# Substitutions in a minibinder against ribonuclease P protein

The target was the ribonuclease P protein component from Oceanidesulfovibrio: MLNLSQGLRIRKRPEYLVCYEEGRRFASRSFMVFARVCPCDEPGFRFGMAVSKKVGSAVRRNRVKRLIREFFRLRQVGIREGVAKLSAVAGAPVCLEFVCVVKRSARPESMDLAVVDEELWPVVNKVVKTMGKRLGGDPAHRDVQGARRNQPSGN

The starting minibinder was: MSSREKLERALELLEEIRENDLSEEEKERKYEEIMDLLEEAREEFEEKHKGVTPEEMAVEAKFGKLMRMYVINGLDVDVDEMERNVRFILERI

The predicted pose of the binder on its target:
Amino acid sequence: MLNLSQGLRIRKRPEYLVCYEEGRRFASRSFMVFARVCPCDEPGFRFGMAVSKKVGSAVRRNRVKRLIREFFRLRQVGIREGVAKLSAVAGAPVCLEFVCVVKRSARPESMDLAVVDEELWPVVNKVVKTMGKRLGGDPAHRDVQGARRNQPSGN
Amino acid sequence: MSSREKLERALELLEEIRENDLSEEEKERKYEEIMDLLEEAREEFEEKHKGVTPEEMAVEAKFGKLMRMYVINGLDVDVDEMERNVRFILERI
Repeated sequence: MLNLSQGLRIRKRPEYLVCYEEGRRFASRSFMVFARVCPCDEPGFRFGMAVSKKVGSAVRRNRVKRLIREFFRLRQVGIREGVAKLSAVAGAPVCLEFVCVVKRSARPESMDLAVVDEELWPVVNKVVKTMGKRLGGDPAHRDVQGARRNQPSGN
Repeated sequence: MSSREKLERALELLEEIRENDLSEEEKERKYEEIMDLLEEAREEFEEKHKGVTPEEMAVEAKFGKLMRMYVINGLDVDVDEMERNVRFILERI
């Protein structure tokens, strides 16, 4: 029932680079997660994975990749709900892009889906909250008392 | 800790990496602390600025570049280049 569309994967190097440079960095014990919001035709999300050879053997790296894919598969409805909230704040369809970078300190042998879910699900929720604040903050600096319209000159 | 203090701490950590014969584990912990400090400083910068002036965009670009440099290069990242980019930001906040 909970299938994961093949189109949800970020595969191309330039897409990773954009996420690293333009996205926001979120961290857990085992992961750095770079996330960005971008305009798109239909609300959705995509994810990529980066696992350095320094994390461990090919078997260990593949295990972590499988667990990350399972996390996104099992949480995809909740992630899409978050995207819908962001699209509503933006007034237009948006997509979330995530790149999960596995830290050298990760312990792949001791990971299972529960551990990955405990680390990544709070990160996803923080991403949605942070991006919602950023999207609403710029237009909603109309908080009309209106810090944005009345901001002192920046630098 | 203020954004200025966070950036100054990041520079101290970079100097420790440059000047000491650290294990890979020690370097990784220091780089991760640097990345945390930079992300916090970036968040504070973005709260204070709309990011629409050329100088604001340049500062944002430097934050992004620092993140990319570490993700791509890991422990082989060019410490001097990181330091120059952190100083660029520090001079403009």

All structures and outcomes here were computed predictions, and no binding was measured.

## Lys50 to Pro

The first candidate changed binder Lys50 to Pro, and predicted affinity stayed about the same. Neither side chain made a lasting contact with the target from this loop position. Binder Met67 lost its packing against target Arg25, at no evident cost. The starting design remained the parent sequence.

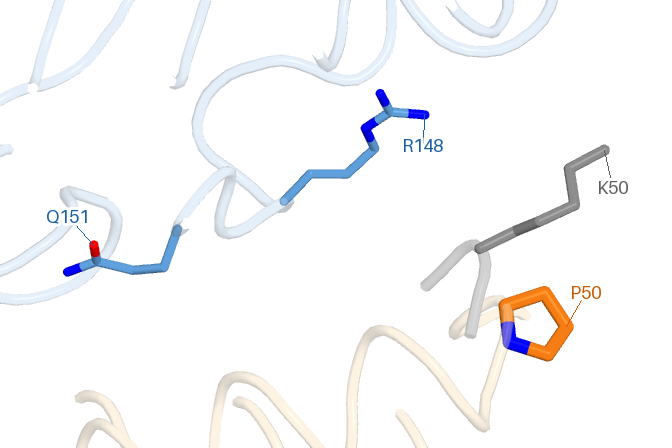
Binder Lys50 to Pro, with the old side chain in gray, the new one in orange, and target Arg148 and Gln151 in blue. Only one of the repeated predictions is pictured each time, with dashes for its possible hydrogen bonds; the description keeps to bonds found in a majority of the models.

## Glu39 to Tyr

With Glu39 to Tyr in its second helix, the binder was predicted to bind worse. The glutamate had formed a salt bridge with target Arg24 and rested against target Arg25. The candidate could not be placed reliably, perhaps because a neutral ring cannot offset the charge of these arginines, and it was set aside.

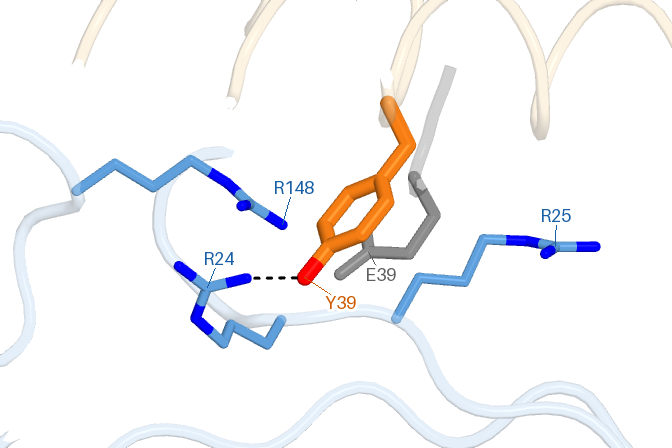
Binder Glu39 to Tyr, with target Arg24, Arg25 and Arg148.

## Gly64 to Asn

Changing Gly64 to Asn in the binder's third helix gave a candidate that was inferior by the score. Glycine had only grazed target Tyr20 and Glu21, and the binding arrangement with asparagine was uncertain. There may have been little room for a side chain here. Glycine stayed.

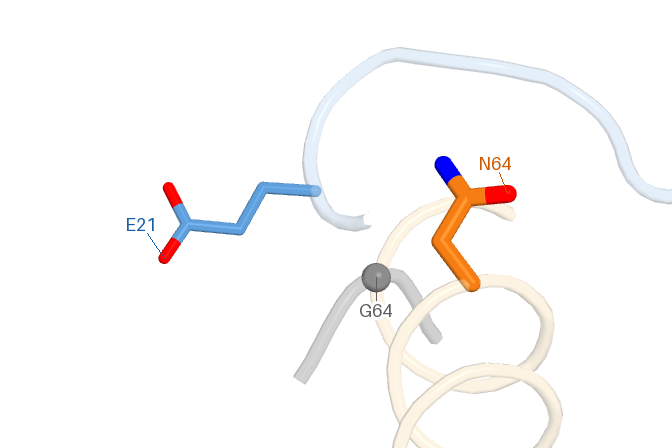
Binder Gly64 to Asn, with target Glu21.

## Glu25 to Asp

The substitution Glu25 to Asp, in the binder's second helix, increased predicted affinity greatly. Glutamate had no consistent partner, whereas aspartate formed a salt bridge with Arg104 in a target loop. The binder shifted, and its Glu28 lost a hydrogen bond to that arginine's backbone. As the charge was unchanged, the benefit probably came from where the shorter side chain held it. This candidate became the parent sequence.

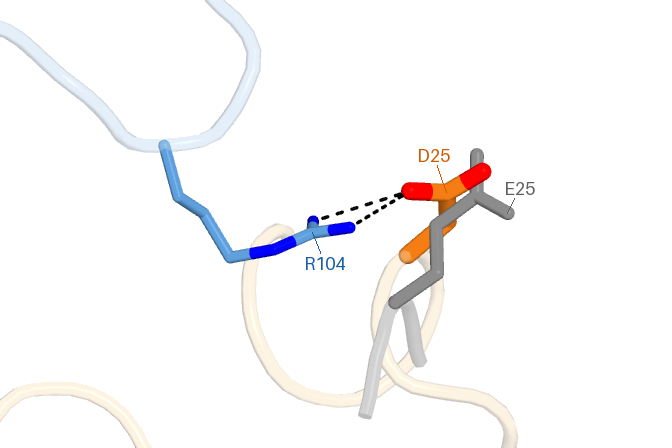
Binder Glu25 to Asp, with target Arg104.

## Glu32 to Asp and Arg42 to Ile

A candidate combining Glu32 to Asp and Arg42 to Ile, both in the binder's second helix, was predicted to bind far worse. Glu32 had packed and paired charges with target Lys103, while Arg42 had hydrogen-bonded to the backbone of target Glu21, which an isoleucine side chain cannot do. No dependable structure emerged, and this comparison could not separate the two effects. Neither substitution was kept.

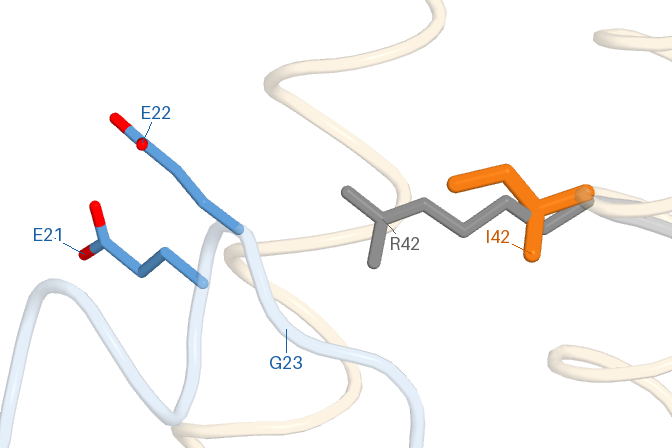
Binder Arg42 to Ile, overlaid on the parent's pose, with target Glu21, Glu22 and Gly23.

## Asp25 to Asn and Arg42 to Ile

Pairing binder Asp25 to Asn with Arg42 to Ile decreased predicted affinity sharply. Asparagine removed the charge that had paired with target Arg104, and isoleucine again removed the hydrogen-bond donor for the backbone of target Glu21. Either loss could have mattered, and the candidate's placement was unresolved. The parent sequence was retained.

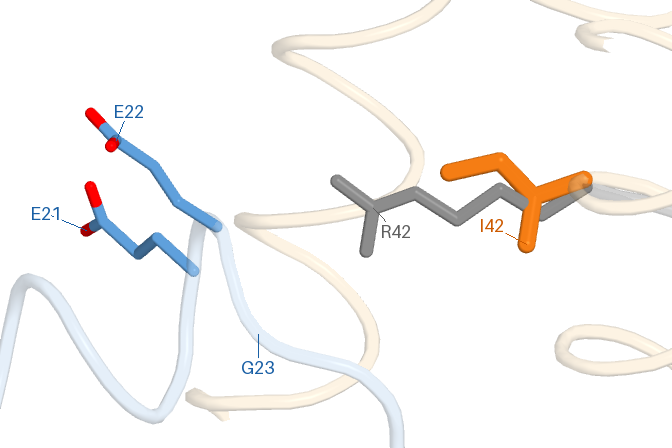
Binder Arg42 to Ile in this candidate, superimposed on the parent's pose, with target Glu21, Glu22 and Gly23.

## Glu32 to Ala and Arg68 to Leu

Together, Glu32 to Ala and Arg68 to Leu made the binder far inferior by the score. Its Glu32 had formed a salt bridge with target Lys103. Its Arg68, in the third helix, had formed another with target Glu21 and also lain against target Leu17. Nonpolar replacements could supply neither charge pair, a plausible cause, though the complex was too uncertain to interpret. Both were dropped.

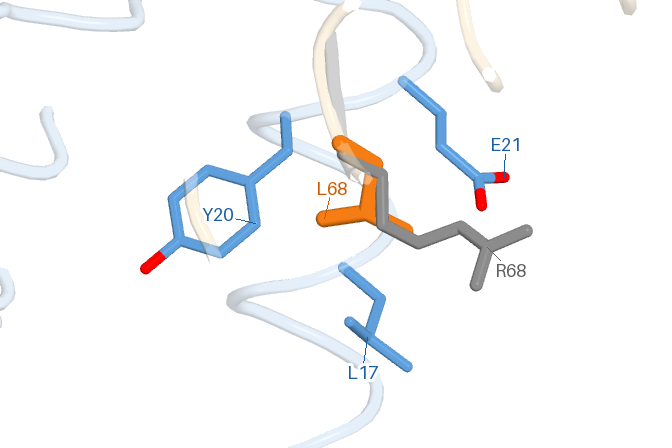
Binder Arg68 to Leu, overlaid on the parent's pose, with target Leu17, Tyr20 and Glu21.

## Met67 to Tyr

The candidate carrying Met67 to Tyr in the binder's third helix was predicted to bind much worse. Flexible methionine had leaned on target Arg25. A rigid ring may have fitted that space poorly, but there was no trustworthy structure to confirm it. Methionine remained.

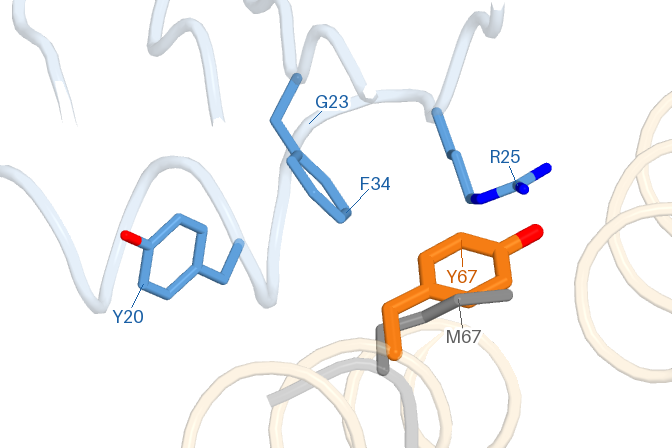
Binder Met67 to Tyr, with target Tyr20, Gly23, Arg25 and Phe34.

## Glu24 to Asp and Met35 to Leu

With Glu24 to Asp and Met35 to Leu in its second helix, the binder was far superior by the score. Glu24 had packed against target Arg104 and formed a salt bridge with it, whereas aspartate hardly reached it. Leucine sat against target Arg25, as methionine had. These contacts did not explain the gain, and neither substitution was tested alone. Both entered the parent sequence.

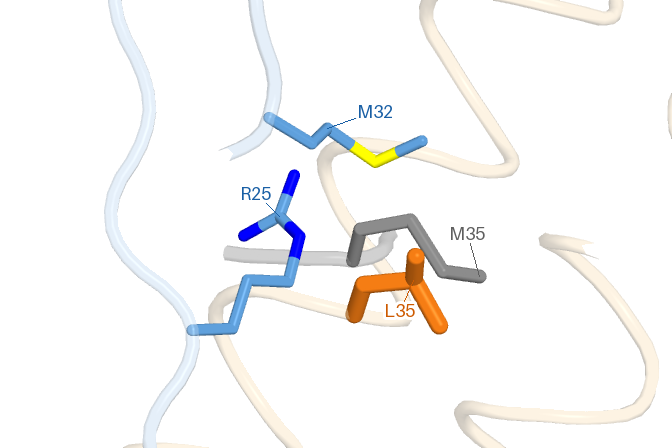
Binder Met35 to Leu, with target Arg25 and Met32.

## Glu43 to Val

Changing Glu43 to Val, further along the same binder helix, increased predicted affinity. In the parent sequence, the glutamate had no persistent target contact. Valine packed against target Arg24, and binder Glu39 and Met67 regained contact with target Arg25. Arginine has a hydrocarbon stretch below its charged tip, which may have suited a small nonpolar neighbour. Valine was carried forward.

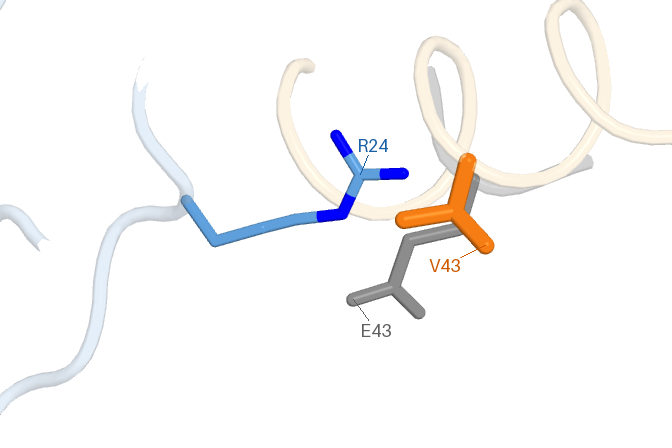
Binder Glu43 to Val, with target Arg24.

## Glu32 to Asp

On its own, binder Glu32 to Asp left predicted affinity essentially unchanged. Aspartate gave up packing against target Lys103 but kept that salt bridge and added one to target Arg25. Binder Glu28 also gained a hydrogen bond to the backbone of target Ser105. This suggested that Arg42 to Ile had been the costly half of the earlier pairing, although the parent sequence had since changed. Glu32 was retained.

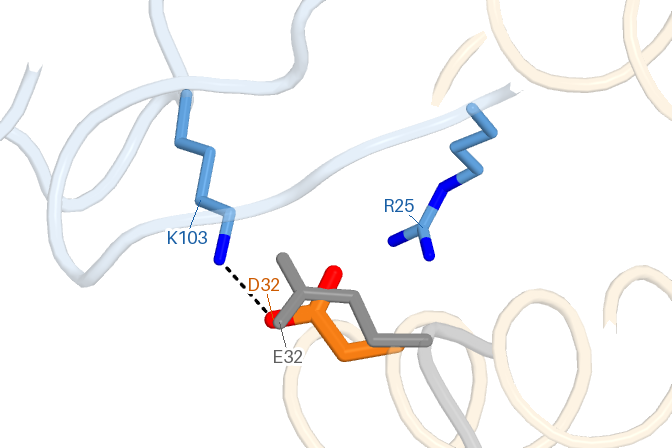
Binder Glu32 to Asp, with target Arg25 and Lys103.

## Glu32 to Phe

At the same binder position, Glu32 to Phe was far inferior by the score. The ring lay against target Met32 and Lys103, but the salt bridge was gone. Binder Glu28, Val71 and Leu75 also lost contacts with target Ser105, Val101 and Arg104, respectively. A new hydrogen bond from binder Arg42 to the backbone of target Gly23 apparently could not compensate, and the candidate was discarded.

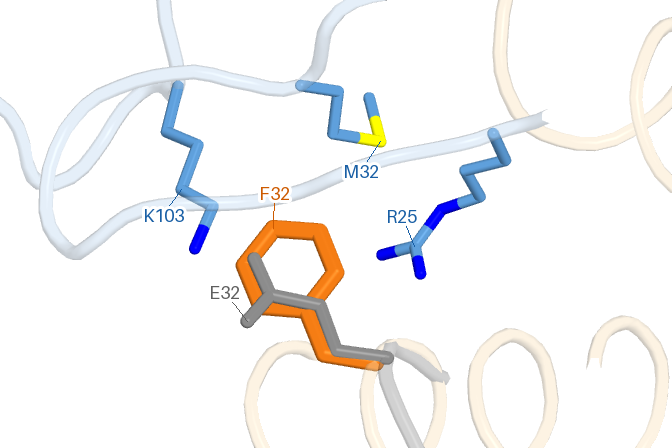
Binder Glu32 to Phe, with target Arg25, Met32 and Lys103.

## Glu39 to Lys

After the binder substitution Glu39 to Lys, predicted affinity decreased steeply. Glutamate had packed against target Arg24 and Arg25, with a salt bridge to the first and a hydrogen bond to the backbone of the second. Lysine gave no well-defined complex, probably because both arginines repelled its positive charge. It was not kept.

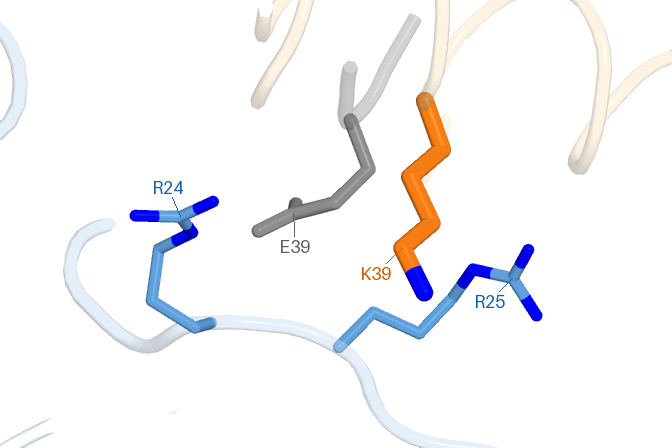
Binder Glu39 to Lys, with target Arg24 and Arg25.

## Gly64 to Tyr

A binder with Gly64 to Tyr was predicted to bind far worse. Glycine's faint contact with target Tyr20 and Glu21 gave way to an uncertain placement. Since asparagine had also been unfavourable, the likeliest reading was that having no side chain let this helix approach closely. The parent sequence kept glycine.

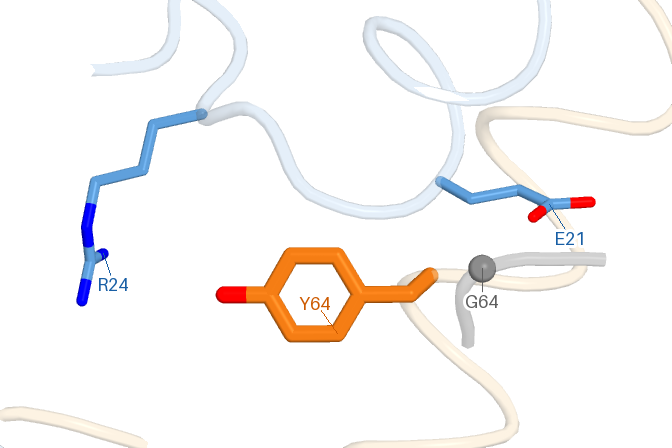
Binder Gly64 to Tyr, with target Glu21 and Arg24.

## Val71 to Phe

The substitution Val71 to Phe, in the binder's third helix, caused a large decrease in predicted affinity. Valine had nestled against a hydrophobic patch formed by target Tyr20, Phe34 and Val101. Phenylalanine is also hydrophobic but was presumably too large, though its contacts could not be established. Valine stayed.

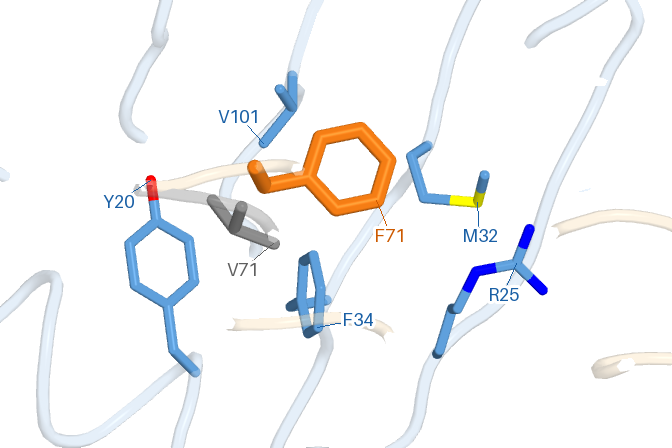
Binder Val71 to Phe, with target Tyr20, Arg25, Met32, Phe34 and Val101.

## Glu39 to Asp

With Glu39 to Asp, the binder was predicted to bind better. The salt bridge moved from target Arg24 to target Arg25, and packing against Arg25 persisted. Binder Val43 and Met67 lost their packing against these two arginines, respectively. Alongside the tyrosine and lysine results, this suggested that the site favoured negative charge, perhaps better positioned by the shorter acid. Aspartate was kept.

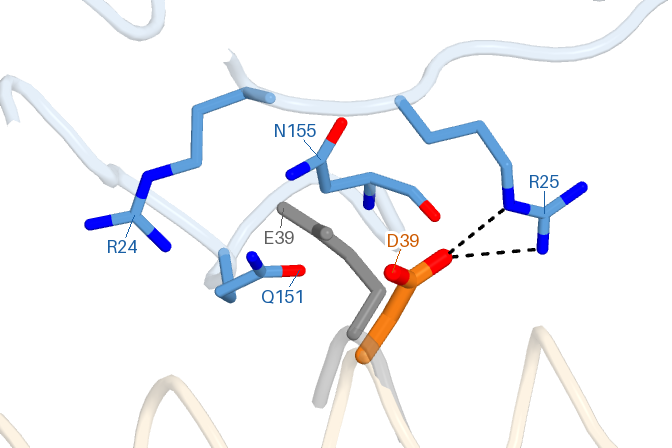
Binder Glu39 to Asp, with target Arg24, Arg25, Gln151 and Asn155.

## The resulting design and the target's preferences

The best design combined Glu24 to Asp, Glu25 to Asp, Met35 to Leu, Glu39 to Asp and Glu43 to Val. It had a confidently modelled interface and was predicted to bind far better than the start.

Its sequence was: MSSREKLERALELLEEIRENDLSDDEKERKYEEILDLLDEARVEFEEKHKGVTPEEMAVEAKFGKLMRMYVINGLDVDVDEMERNVRFILERI

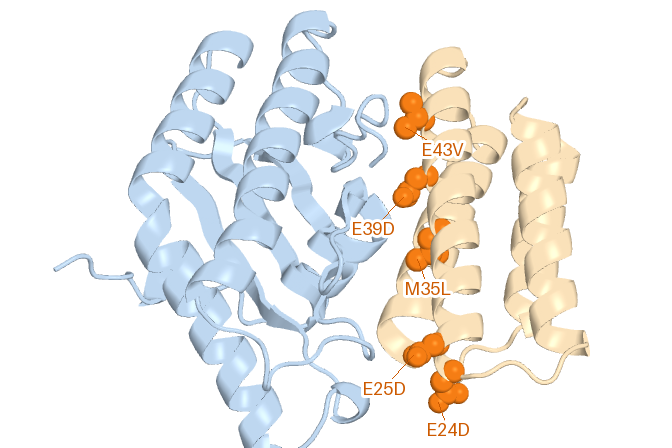
The final complex, with the target in pale blue, the binder in pale orange, and side chains that differ from the start as orange spheres.

The predictions favoured an acidic second helix facing the target's basic residues. Binder Asp25 and Glu28 paired with target Arg104, binder Glu32 with target Lys103, binder Asp36 and Asp39 with target Arg25, and binder Glu46 with target Arg24 and Arg134. Aspartate was preferred at binder positions 25 and 39, while either acid served at 32. Positive charge had a place at binder Arg42 and Arg68, which both engaged target Glu21, although their replacements were tested only alongside other substitutions.

For packing, the predictions favoured modest nonpolar side chains on the binder: Val71 on the hydrophobic patch, Met67 against target Phe34, Leu35 against target Arg25, and valine at 43, even though its contact did not persist. They argued against aromatic rings at binder positions 32, 39, 67 and 71, positive charge at 39, and added bulk at Gly64.